Side-chain changes in an antibody Fv against ABR

The target was bovine active breakpoint cluster region-related protein (ABR): VKISVVTKRERSKVPYIVRQCVEEVEKRGIEEVGIYRISGVATDIQALKAVFDANNKDILLMLSDMDINAIAGTLKLYFRELPEPLLTDRLYPAFMEGIALSDPAAKENCMMHLLRSLPDPNLITFLFLLEHLKRVAEKEPVNKMSLHNLATVFGPTLLRPSEVESKAHLTSAADIWSHDVMAQVQVLLYYLQHPPISF

The starting Fv, with residues tagged VH or VL and numbered sequentially along each chain, was: VH: EVQLVQSGGGLVKPGGSLRLSCAASGFTFSDYYMNWVRQAPGKGLEWVSYISYSGDYTDYADSVKGRFTISRDNAKNSLYLQMNSLRAEDTAVYYCARELVLSNYYDAFDIWGQGTMVTVSS VL: DIQMTQSPSSVSASIGDRVTITCRASQSISSYLNWYQQKPGKAPKLLIYAASSLQSGVPSRFSGSGSGTYFTLTISSLQAEDFAVYFCQQYYSTPYTFGGGTKVDIK

Structure prediction before any mutation:
Amino acid sequence: VKISVVTKRERSKVPYIVRQCVEEVEKRGIEEVGIYRISGVATDIQALKAVFDANNKDILLMLSDMDINAIAGTLKLYFRELPEPLLTDRLYPAFMEGIALSDPAAKENCMMHLLRSLPDPNLITFLFLLEHLKRVAEKEPVNKMSLHNLATVFGPTLLRPSEVESKAHLTSAADIWSHDVMAQVQVLLYYLQHPPISF
Amino acid sequence: EVQLVQSGGGLVKPGGSLRLSCAASGFTFSDYYMNWVRQAPGKGLEWVSYISYSGDYTDYADSVKGRFTISRDNAKNSLYLQMNSLRAEDTAVYYCARELVLSNYYDAFDIWGQGTMVTVSS
Amino acid sequence: DIQMTQSPSSVSASIGDRVTITCRASQSISSYLNWYQQKPGKAPKLLIYAASSLQSGVPSRFSGSGSGTYFTLTISSLQAEDFAVYFCQQYYSTPYTFGGGTKVDIK
């Protein structure tokens, strides 16, 4: 289900699953070594995802009792399973071009313009996640997660080519695919290092 | 200085229409969601509507849905509320409010207009 | 819709008193709660956002706490300028709803 449909249905600016998973990680996971890098138990992740999809009243109890790496894994799974990536597949080529710009002022103007080109639900959810990841990285001495580590985890998850574009590249060398993954990481890292102007 | 200056209130008969305006200055208007909140005389606050940065996303209180339309003109730094099919229960002071855009789990109305009175009576 | 219930509806207090106002939500709203102050004839003024975060320019005698369904606003030492009506407001989902207000009057 597209994120704009979810936020309209829920009458909130950020999807409930995103808000709840982030809140729990903020409460119990900010000092967890390897948070977001360490995989939670797959059956726990699927069970929690199913409870969210069903809007089960047990969500809050399940969150409080569940291993924090499974909650982090559920958040990653949510973004990975979106029918369109958070930063959209339509803007994917523009993000790839923008991050490759050599002039710092041109790059900043382009990258900030791209954010403002996102649908509002996508933009708000991205900013929400970005601030959370910055807070996780602030605790790097304890949790061992740098900005770069977090960008590696989330970059390819949030910014992916379309299924059509991915198939067009299947006949390309694996090096081209690897180059795209590095660029996806650099896009997210850029925003973690150069946060958008505060409101 | 950051300001929201309102206009367009007045007296109108039931079934009538009125358009409220809210002019923004001192900040980048297009960076903020905007809201209307109303307060009937001697009563509490009631949220009416919001509009997103671009204007593409809106929502309304059930009591006004279908009768009120929120809009914005970012080139003019202006917010509007078109009110149609007005009823006596729409009588209130109407406030426009700037919404802090979330990056840290919060939406709050940090800047308010001065309010404009709308009276719906025969 | 999420109902916000404030108590008390009014309180009479003297300068220097500690005043506590409570707000209950009909369902969990996490920490998505704001507090506003409103003086007669004036627009509301934001005091607290995210349940406990103090807005810029608001005196430190104001504090907020709570999460889930139960929230408090505390004025640690009431001042003359603090006599007003106070509203909580949830922003967990629309319609954004306000409590009924608490009037703080001079004793």

All structures and shifts in binding described here were computed, not measured.

With N to G at VH position 104, Y to S at VH 106 and S to Y at VL 30, the modelled complex was probably more loosely bound. VH G104 gave up a hydrogen bond to target R135, and VL Y30 traded one to target E23 for packing against Q20 and E23. VH 106 made no lasting contact either way. The starting design remained the reference.

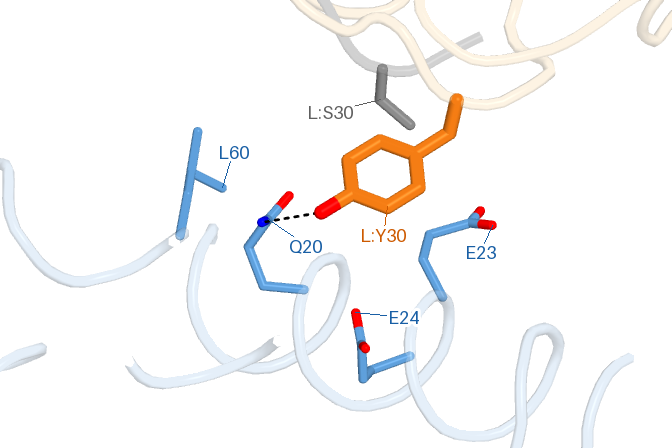
S to Y at VL 30, with the old side chain gray, the new one orange, and target Q20, E23, E24 and L60 blue. Only one of the repeated predictions is pictured each time, with dashes for its possible hydrogen bonds; a bond that most other predictions lack is treated as absent in the text.

The predicted affinity conferred by Y to V at VH 105 and Y to D at VL 32 roughly equalled that of the reference, which was kept. The valine lost the ring's contact with target F128, while the aspartate replaced packing against target R19 with a salt bridge. Gains and losses may have cancelled.

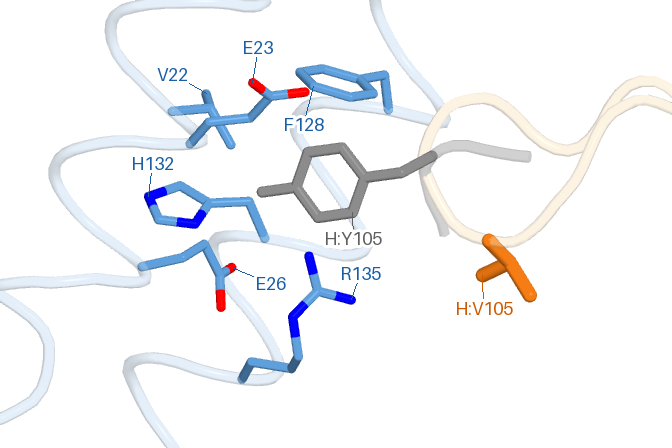
Y to V at VH 105, near target F128, H132 and R135.

Checked in silico, D to S at VH 56, N to G at VH 104 and Y to S at VL 91 looked like an upgrade, and this variant became the reference. The contacts did not readily explain why. VH S56 only grazed target D120, the glycine again lost the bond to target R135, and VL 91 had no steady partner before or after.

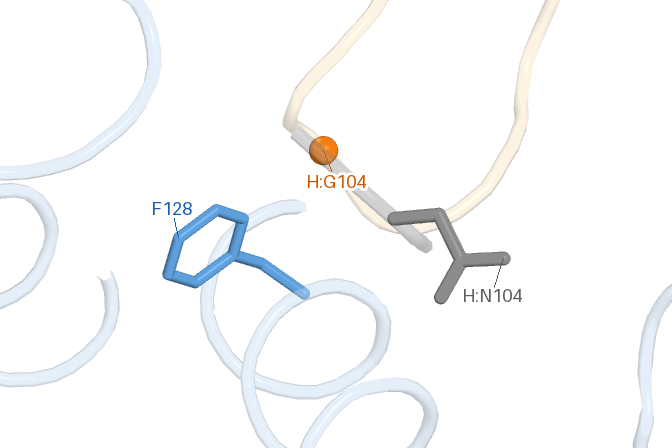
N to G at VH 104, beside target F128.

The pairing of S to H at VH 52 with Y to F at VH 105 was predicted to underperform the reference by a wide margin. The Fv could not be placed reliably, so its new contacts were unknown. VH S52 had hydrogen-bonded to target D120, where histidine may have been too bulky. VH Y105 had bonded to target R135, and phenylalanine lacks its hydroxyl.

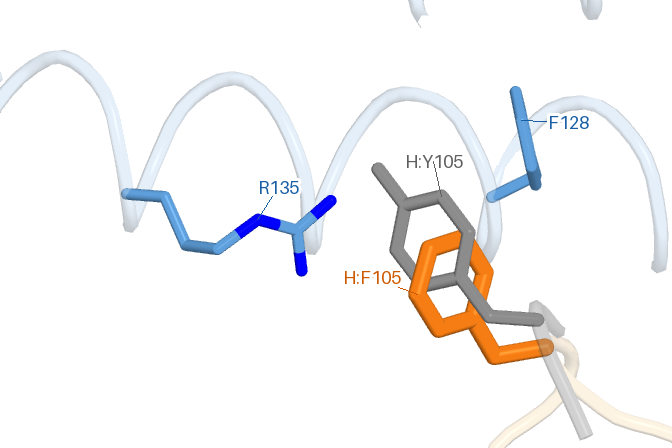
Y to F at VH 105, with target F128 and R135.

With S to N at VH 52, S to V at VH 54 and G to F at VH 104, the computed complex seemed far more loosely bound. Again no trustworthy arrangement emerged. Both serines had hydrogen-bonded to target D120. Enlarging VH S52 was common to this variant and the previous one, making it a suspect, though it was never tested alone.

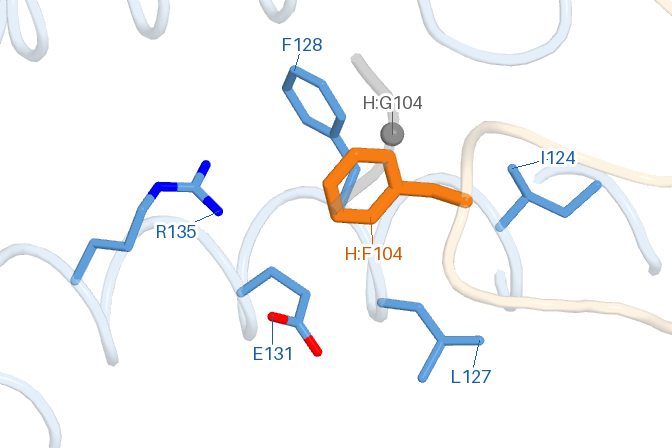
G to F at VH 104, with target L127, F128, E131 and R135.

The predicted affinity conferred by S to D at VH 56, L to R at VH 102 and S to Y at VL 91 exceeded that of the reference. Where the leucine had brushed target F199, the longer arginine lay against I197. VH Y106 also gained a hydrogen bond to target R135, and VL Y32 regained its packing against target R19. Two changes were reversions, so this new reference differed from the start only by VH R102 and G104.

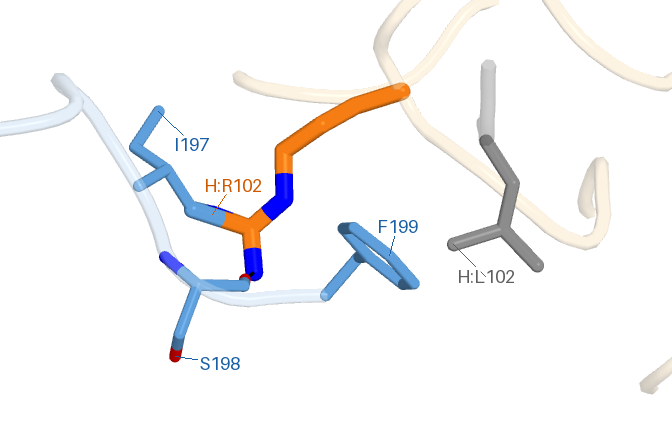
L to R at VH 102, beside target I197, S198 and F199.

Assessed computationally, D to S at VH 31, S to R at VH 54 and R to P at VH 102 looked like a downgrade. VH R54 exchanged the serine's hydrogen bonds to target D120 for a salt bridge and reached the backbone of R116 and L118. However, VH S31 found no partner, and VH Y53 lost contact with target L123 and its backbone bond to D120. The proline touched target I197 and F199 but may have constrained its loop.

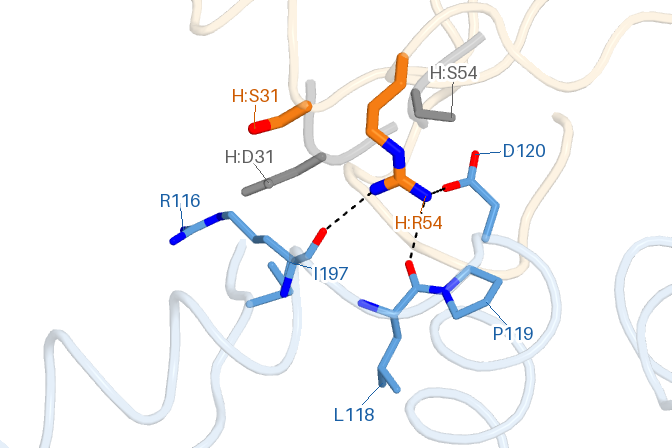
S to R at VH 54 and D to S at VH 31, with target R116, L118, D120 and I197.

The combination of R to L at VH 102 and D to G at VH 107 underperformed the reference in the prediction. The leucine lost hold of target I197, and the glycine removed both packing and a salt bridge with target K13. Depriving that lysine of a countercharge was a plausible cost.

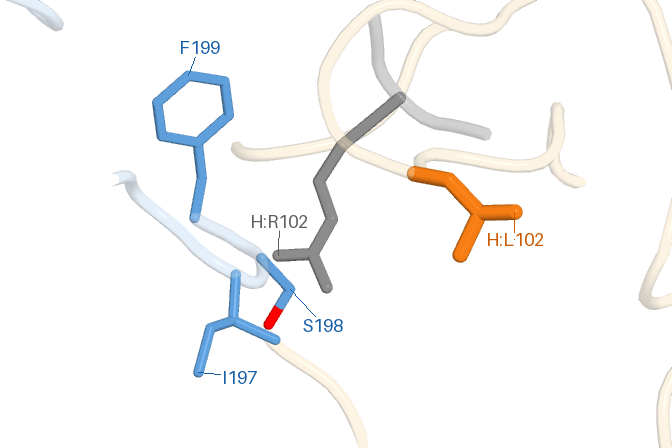
R to L at VH 102, near target I197, S198 and F199.

With D to N at VH 31 and R to L at VH 102, the modelled complex was probably less tightly bound. Both new side chains rested against target F199, and the leucine kept the I197 contact. That extra packing may not have repaid two lost hydrogen bonds, from VH Y106 to target R135 and from VL T94 to the backbone of target R11.

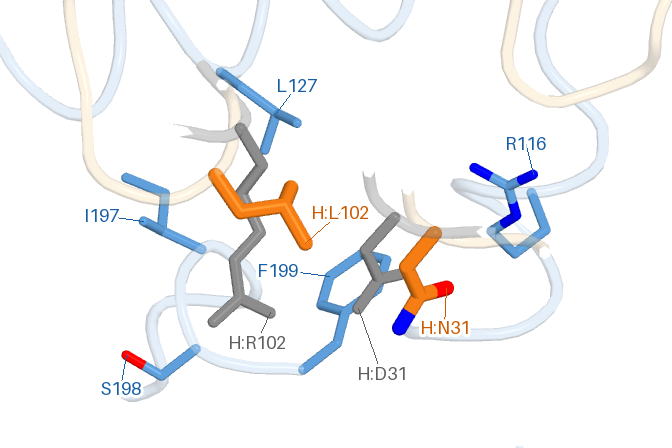
R to L at VH 102 and D to N at VH 31, with target R116, I197 and F199.

The computed affinity conferred by D to S at VH 31, S to R at VH 54 and T to Y at VL 94 surpassed that of the reference, and all three were carried forward. VH S31 replaced glancing contacts with packing and a hydrogen bond to the backbone of target F199. VH R54 again engaged target D120, R116 and L118. VL Y94 bonded backbone to backbone with target R11 and added packing, as suits an aromatic ring beside arginine. Since the same VH changes had fared worse alongside VH P102, the difference presumably lay in gaining the tyrosine, keeping VH R102, or both.

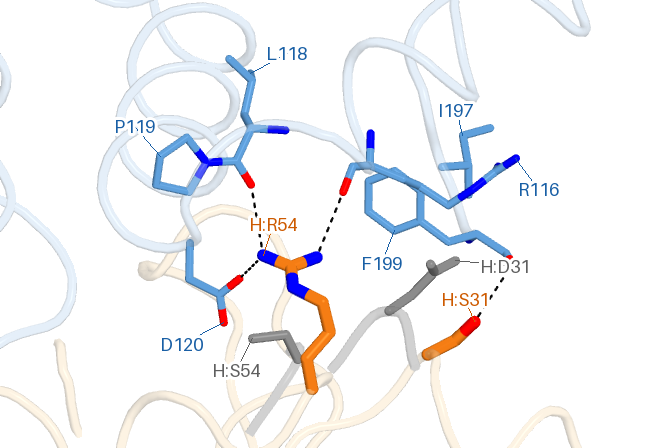
S to R at VH 54 and D to S at VH 31, with target R116, L118, D120 and F199.

Checked in silico, S to W at VH 31, Y to R at VH 57 and P to Q at VL 95 looked like a step down. The tryptophan lay against target R116 and S198, forfeiting the F199 bond. The arginine kept target P121 but left D120 for S4, T7 and K8, while the glutamine leaned on target R11. The new contacts were apparently worth less than the old.

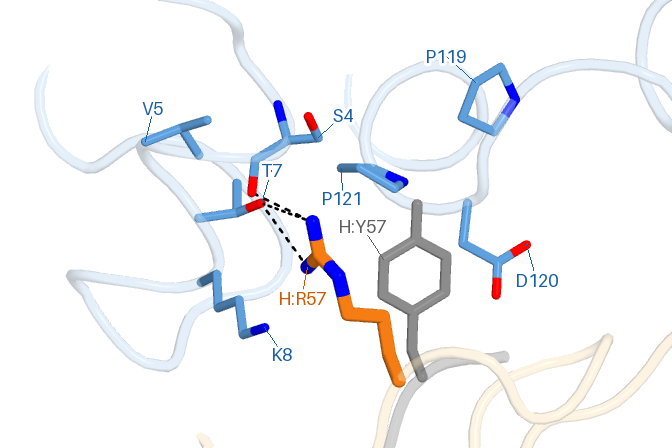
Y to R at VH 57, with target S4, T7, K8, D120 and P121.

The set of D to S at VH 56, R to P at VH 102 and Y to T at VL 94 was predicted to fall short of the reference. The serine turned a like-charge approach to target D120 into a hydrogen bond, and the proline met target F199. But the threonine, though hydrogen-bonded to target R11, lost the ring's packing, and VH Y33 and Y57 no longer packed against target D120.

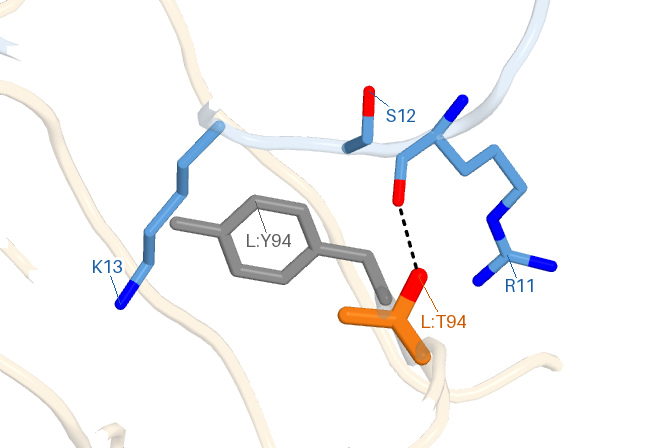
Y to T at VL 94, beside target R11, S12 and K13.

With Y to W at VH 33, the modelled complex seemed about as tightly bound, and the reference stood. Tryptophan preserved the tyrosine's packing against target K13 and D120 and its hydrogen bond to D120, adding contact with I124. Either polar aromatic seemed to serve.

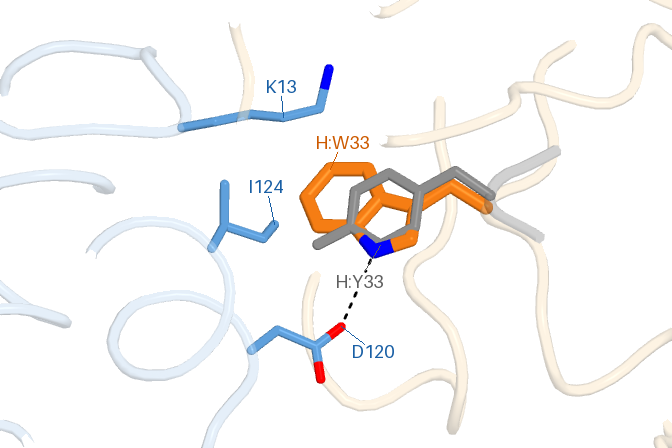
Y to W at VH 33, with target K13, D120 and I124.

The predicted affinity conferred by S to D at VH 31, D to S at VH 56 and Y to T at VL 94 trailed that of the reference. VH D31 swapped target F199 for a salt bridge to R116, VH S56 bonded to target D120, and the ring against target R11 was lost. Once more, relieving the apparent repulsion at VH 56 was not enough to offset the accompanying changes.

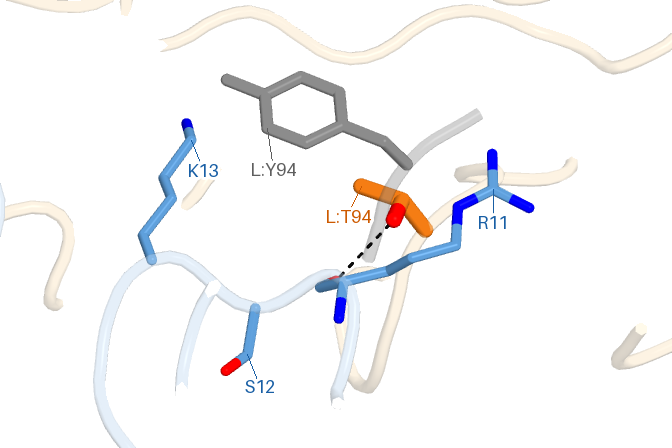
Y to T at VL 94, near target R11, S12 and K13.

The best design carried VH S31, R54, R102 and G104 with VL Y94, and was predicted to bind far better than the start: VH: EVQLVQSGGGLVKPGGSLRLSCAASGFTFSSYYMNWVRQAPGKGLEWVSYISYRGDYTDYADSVKGRFTISRDNAKNSLYLQMNSLRAEDTAVYYCARELVRSGYYDAFDIWGQGTMVTVSS VL: DIQMTQSPSSVSASIGDRVTITCRASQSISSYLNWYQQKPGKAPKLLIYAASSLQSGVPSRFSGSGSGTYFTLTISSLQAEDFAVYFCQQYYSYPYTFGGGTKVDIK

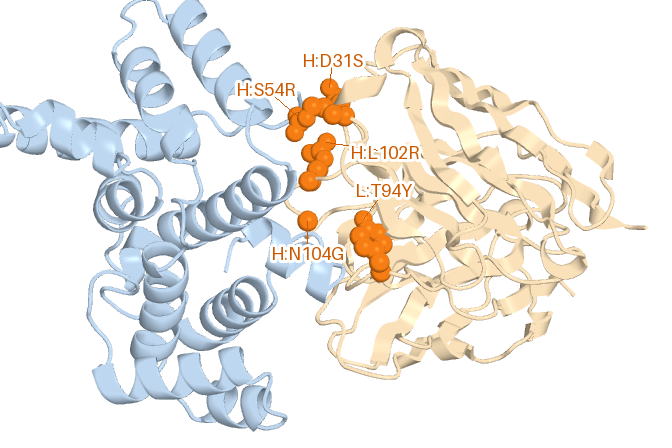
The final complex, with ABR pale blue, the Fv pale orange and side chains that differ from the start as orange spheres.

Overall, the predictions favored surrounding ABR's charged residues with countercharges and aromatic rings. Target D120 took a small serine at VH 52, arginine at VH 54, tyrosines at VH 53 and 57, and tyrosine or tryptophan at VH 33. Target K13 paired with the acids VH E99 and D107, and target R11 with VH D59 and VL Y94. Around these, VL Y32 and Y92 covered target R19, VH Y105 and Y106 met target F128 and R135, and VH S31 held target F199.

The predictions went most strongly against variants that enlarged VH 52, and also disfavored those that removed VH Y57, R102 or D107, or VL Y94. Those changes always came with others, so each individual preference remained an inference.